The target is a DUF3102 domain-containing protein from Acetobacteraceae.

Target sequence: MNRPEDYVREIDKLWAEAQKRFLTIGRYLRHAIQANKGEFESKILPQLPFGRAVAYQLREVAEAVESKRFKEAELPRSYSAAYYLTLIPEKQISLARSRGLVRPQAARSEIMRFLKELAPVNTSEVKRQELLTKRREQIMKRIAKLREEMAEIDQELGKVAAIEGEAEEVQA

Starting binder: MDEDEFDFDFDDDDDDEDADEYMEAFDEYLADIAARVQNGGEPDPEDLKEFISGLKKYNALQDAMIERLRRLFRRKN

All structures and binding outcomes described here were predicted by computation, not measured.

Round 1 made two changes to the starting binder, D15→E and F73→L. D15, in the first helix, grazed target K141, while F73, in the second, rested against target Y28, H31 and A32. Predicted binding was essentially unchanged, so the starting design remained the current lead. E15 found no lasting partner, and L73 met the same three residues as before, suggesting that a smaller hydrophobic side chain could cover this patch.

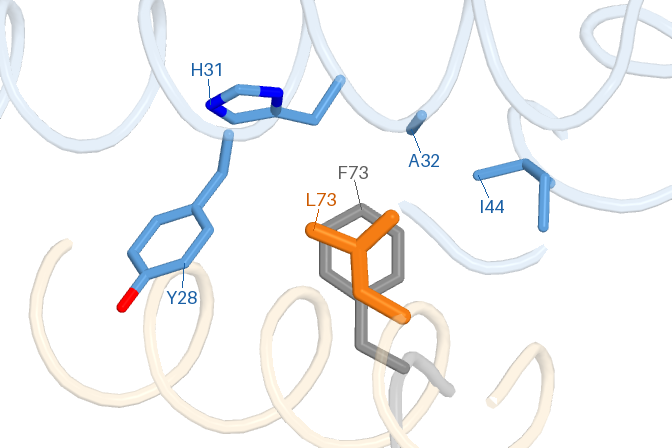
F73→L beside target Y28, H31, A32 and I44, with the old side chain gray, the new one orange and target residues blue. Throughout, dashed lines are the polar contacts of just the one model drawn; the text follows the consensus of the predictions, so the two can differ.

Round 2 tried E3→K and F10→W in the binder's N-terminal loop, where neither residue had a regular partner on the target. Predicted binding stayed about level, and the pair was dropped. K3 and W10 also stayed free of the target, which probably explains why a reversed charge and a larger ring mattered so little.

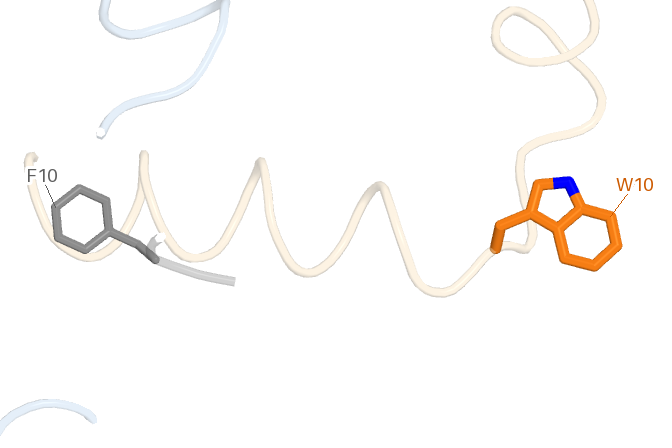
F10→W, with the old binder overlaid on the new pose and no target residue near enough to draw.

Round 3 tested R75→E alone, near the end of the second helix, where the arginine made no lasting contact with the target. The change had no clear effect on predicted binding and was not kept. The glutamate was just as unengaged, so this position appeared to tolerate either charge.

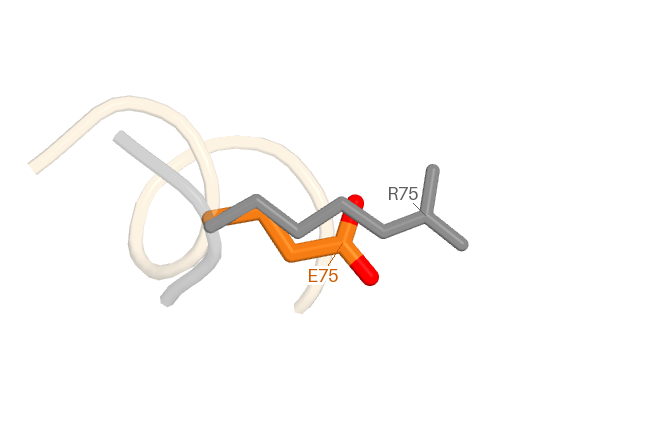
R75→E, with the old binder overlaid on the new pose and no target residue within drawing range.

Round 4 combined D27→V and I66→V. In the first helix, D27 lay against target S78 and Y79, hydrogen bonding to both S78 and S80 and to the backbone of Y79 and S80. In the second, I66 touched target R21, T24 and I25. The pair was predicted to diminish binding and was discarded. The variant could not be placed reliably on the target. A valine side chain cannot accept the aspartate's hydrogen bonds and offers less surface than isoleucine, so either change could have been responsible.

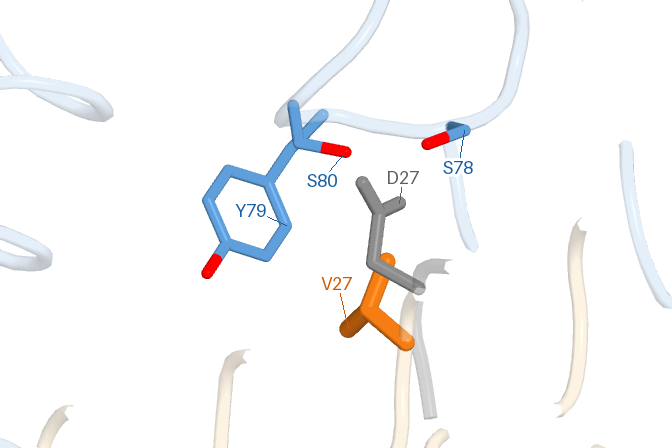
D27→V beside target S78, Y79 and S80.

Round 5 introduced L69→F in the second helix, where the leucine sat against target I25, Y28 and L48. Predicted binding was about the same, and the current lead stood. The ring kept target Y28 and L48 but traded I25 for L29. Elsewhere, binder M23 and Y58 picked up target F22, while binder K76 lost its salt bridge to target E39. These gains and losses may have offset one another.

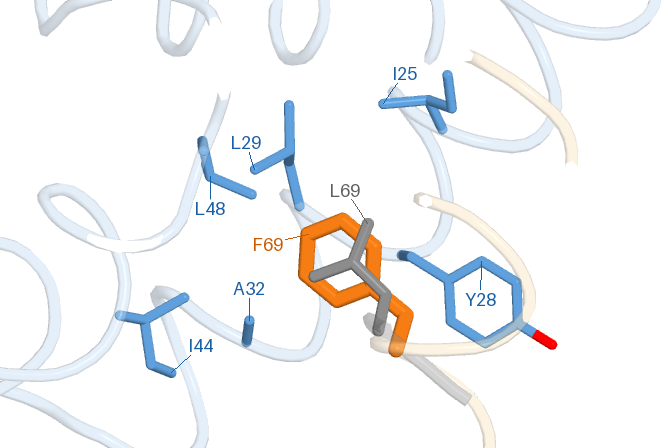
L69→F among target I25, Y28, L29, A32, I44 and L48.

Round 6 made the change E24→Y in the first helix, at a residue that only brushed target V54 and Y79. This left predicted binding roughly where it was, and the change was not adopted. In a shifted pose, Y24 lay against target S80, Y84 and R108 and formed hydrogen bonds with Y79, Y84 and R108. The contacts do not explain why these additions brought no benefit.

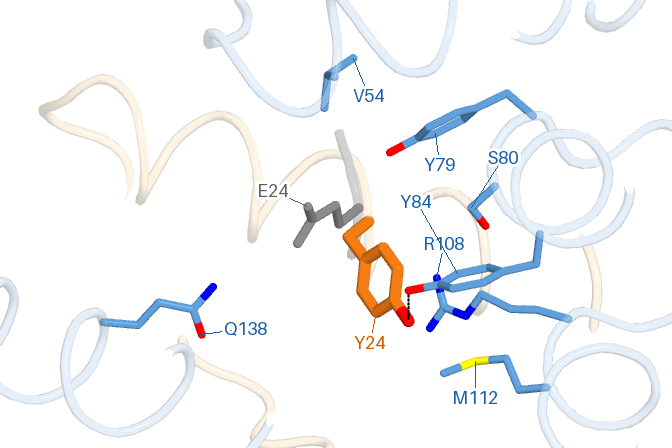
E24→Y with nearby target residues, including V54, Y79, S80, Y84 and R108.

Round 7 paired N59→I with R75→E. N59, midway along the second helix, hydrogen bonded to the backbone of target L14, touched A18 and R21, and used its own backbone to bond to R21. R75 had no stable partner. Predicted binding was improved, and the variant became the current lead with both changes. I59 gave up the hydrogen bonds and nestled against target L14, A18 and R21, while E75 remained free. Since R75→E alone had been neutral, the isoleucine was the likelier cause. It probably suited a surface formed by leucine, alanine and the aliphatic stem of arginine.

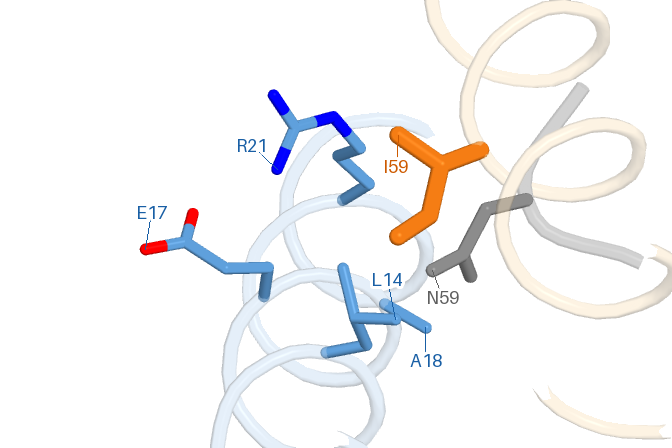
N59→I beside target L14, E17, A18 and R21.

Round 8 tried D14→A in the first helix, where the aspartate had only fleeting contact with target K141. No real difference in binding was predicted, so the current lead was retained. A14 had no consistent partner, and the result suggested that the aspartate had contributed little.

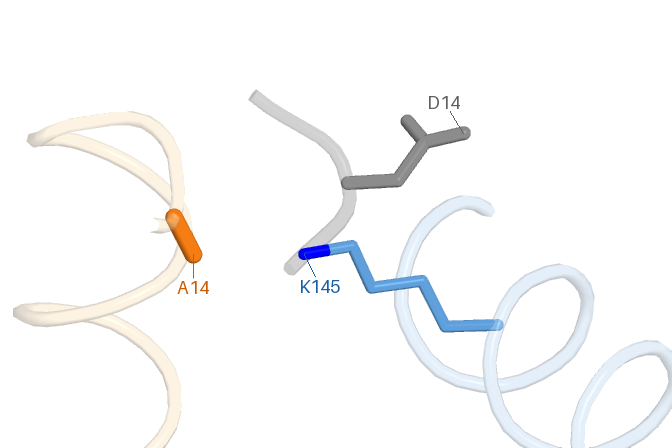
D14→A near target K145, with the old binder overlaid on the new pose.

Round 9 made three changes in the first helix: D18→Q, E21→P and D27→Q. D18 formed a salt bridge with target K145, E21 skimmed target R142, and D27 held its hydrogen bonds to target S78, Y79 and S80. Predicted binding was reduced, and all three were set aside. No dependable pose emerged. Losing the salt bridge, distorting the helix with proline, or putting a longer, neutral side chain at position 27 could each have hurt. Both variants lacking D27 had now fared poorly, though neither tested its loss alone.

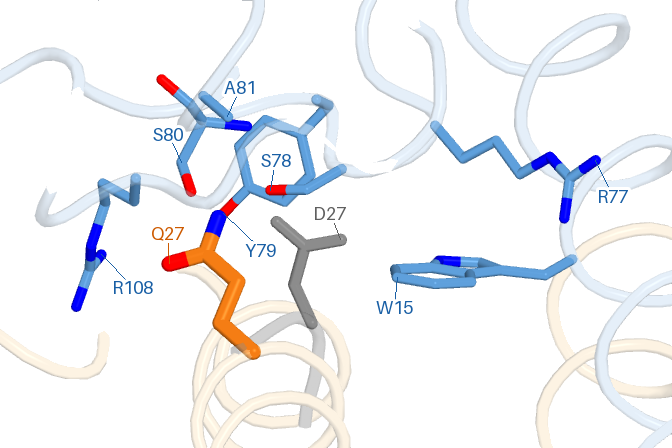
D27→Q near target S78, Y79, S80 and R108, with the variant overlaid on the earlier design's pose.

Round 10 brought L61→E and D63→K into the second helix. L61 lightly touched target P49, and D63 lay against target R21 in a salt bridge. Together the changes were predicted to diminish binding, and neither was carried forward. E61 made no lasting contact, and K63 placed a positive charge next to the arginine. Turning attraction into repulsion was a plausible cause, although putting a charge near the nonpolar P49 may also have contributed.

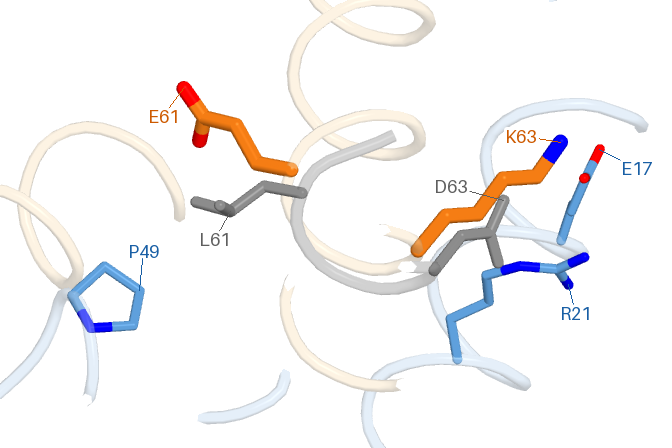
D63→K and L61→E with target E17, R21 and P49.

Round 11 returned to L69→F, now in a binder carrying I59 and E75, in which the leucine touched target I25 and Y28. The change was predicted to boost binding and joined the current lead. F69 reached target Y28, L29, I44 and L48, while binder M23 gained target V54 and binder A34 regained target W15. The ring may have filled this hydrophobic patch more fully than leucine did here. In round 5, where the same change was neutral, leucine had already reached target L48 and the ring had not engaged I44, so the benefit seemed to depend on the surrounding design.

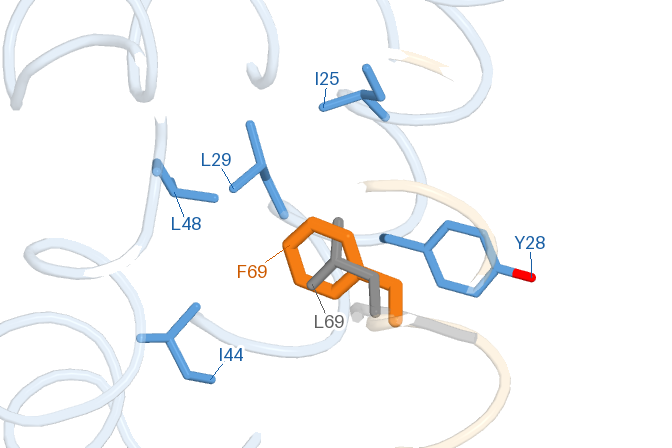
L69→F among target I25, Y28, L29, I44 and L48.

Round 12 combined K49→R and M65→V, both in the second helix. K49 leaned on target Y7 and hydrogen bonded to it, and M65 spanned target I25, L48, P49 and F50. Predicted binding was improved, making this variant the current lead. R49 only grazed Y7, and V65 kept just I25 and P49, so their own contacts did not explain the gain. The pose shifted, however, bringing binder F10 to target K141, binder Q62 to target F22, and binder D20 into a hydrogen bond with the backbone of target R52. The pair may have let the helices settle more favorably, but neither change could be credited alone.

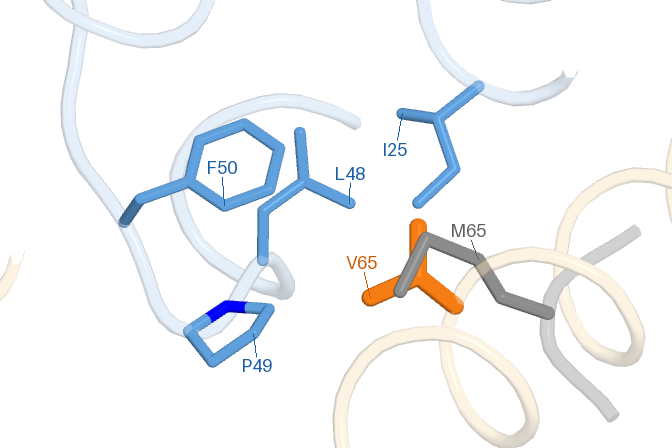
M65→V beside target I25, L48, P49 and F50.

Round 13 tested F8→L in the N-terminal loop, at a residue with no persistent target contact. Predicted binding was effectively unchanged, and F8 stayed. The leucine did not engage the target either, consistent with this position lying outside the interface.

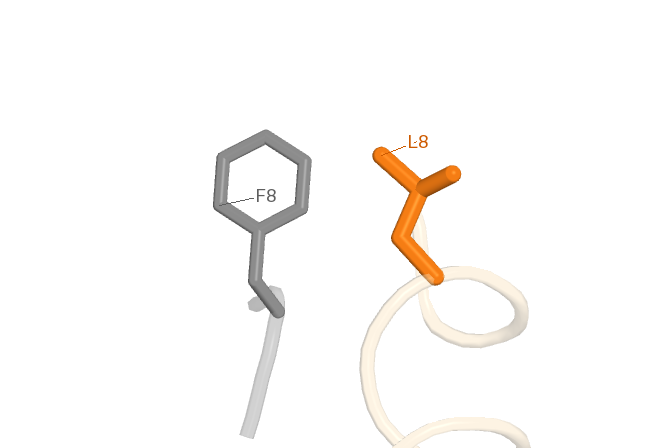
F8→L, with the old binder overlaid on the new pose and no target residue close enough to show.

Round 14 made the changes F51→Q and L72→V toward opposite ends of the second helix. F51 rested on target I11, and L72 on target I44. Predicted binding was reduced, so the current lead stood. In a shifted pose, Q51 still touched I11, but V72 no longer held on to I44. A polar amide was probably a poorer partner for isoleucine than an aromatic ring, and the valine may have been too short. Their separate effects were unknown.

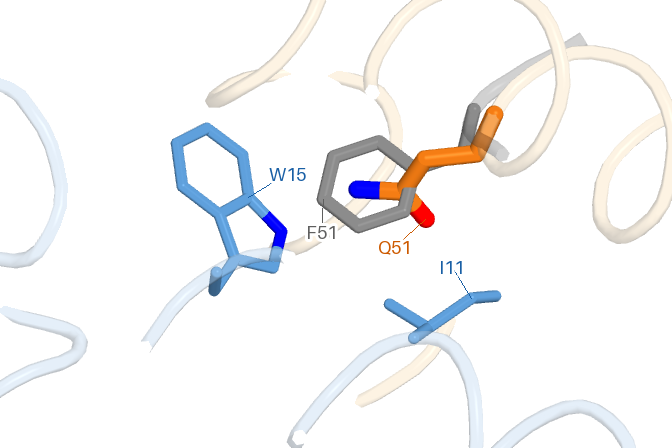
F51→Q beside target I11 and W15.

Round 15 paired V37→K with L72→V. V37, in the first helix, made glancing contact with target V8 and I11, and L72 lay against target I44. This combination was predicted to diminish binding and was dropped. Neither new residue kept a stable contact, and the pose moved, costing binder D20 its contacts with target G51 and R52. Shortening L72 was common to this round and the previous one, making it a reasonable suspect, though lysine may also have been ill suited to the hydrophobic surface near position 37.

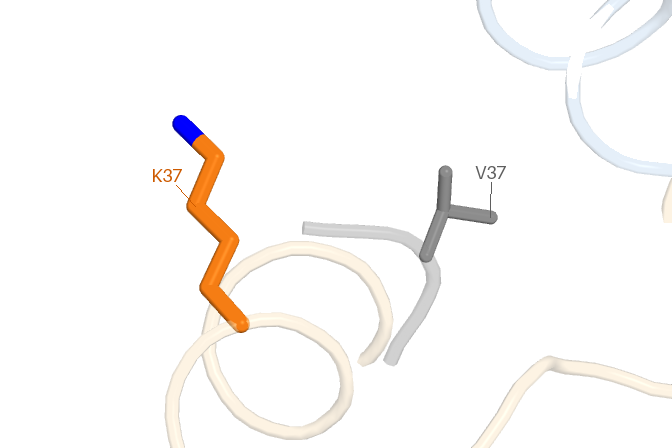
V37→K, with the old binder overlaid on the new pose and no target residue near enough to draw.

Round 16 introduced D9→W, L48→F and I66→F. D9, in the N-terminal loop, brushed target K141. In the second helix, binder L48 touched target Y7, and I66 lay on target R21, T24 and I25. The three together were predicted to boost binding, and the variant became the current lead. The pose shifted, with F48 spreading over target M1, Y7, E10 and I11 and F66 adding target Y28 to its earlier partners. W9 remained only marginally in touch with K141. Broader coverage by the two phenylalanines was a likely explanation, but none of the changes was tested separately.

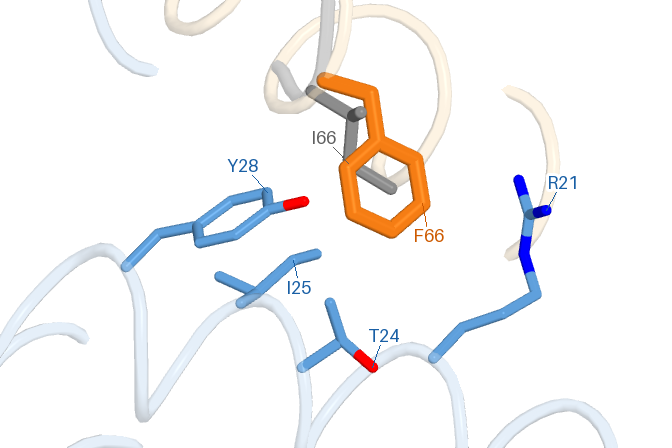
I66→F beside target R21, T24, I25 and Y28, with the old binder overlaid on the new pose.

The round 16 design was the best overall, with a confidently modelled interface and predicted binding far better than that of the starting binder. It carried D9→W, L48→F, K49→R, N59→I, M65→V, I66→F, L69→F and R75→E.

Final binder: MDEDEFDFWFDDDDDDEDADEYMEAFDEYLADIAARVQNGGEPDPEDFREFISGLKKYIALQDAVFERFRRLFREKN

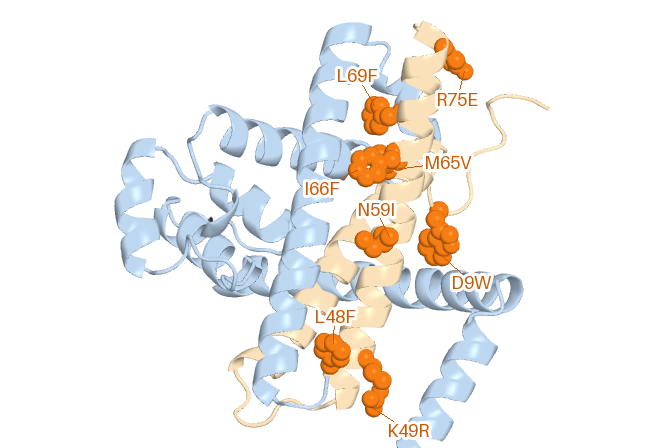
The whole final complex, with the target pale blue, the binder pale orange and side chains that differ from the start shown as orange spheres.

For this target, the predictions favored a long hydrophobic face on the binder's second helix. At one end, binder F48, F51 and L55 covered target Y7, I11, L14 and W15. In the middle, a nonpolar residue at binder position 59 lay against target R21, and a compact valine at 65 sufficed for target I25, P49 and F50. Farther along, phenylalanines at binder positions 66 and 69 flanked target Y28, while binder L72 reached target I44. Position 73 accepted either phenylalanine or leucine.

The favored designs also kept several acidic residues: binder D27 at target S78 to S80, binder D20 against the backbone of target G51 to V54, and binder D63 and E28 in salt bridges with target R21 and R108, respectively. Changes at binder positions 3, 8, 10, 14, 15 and 75 made little predicted difference. The predictions argued against replacing D27, putting a positive charge at 63, shortening L72, introducing proline within the first helix, or placing polar or charged side chains at 37, 51 and 61, although each of these was tried only alongside other changes.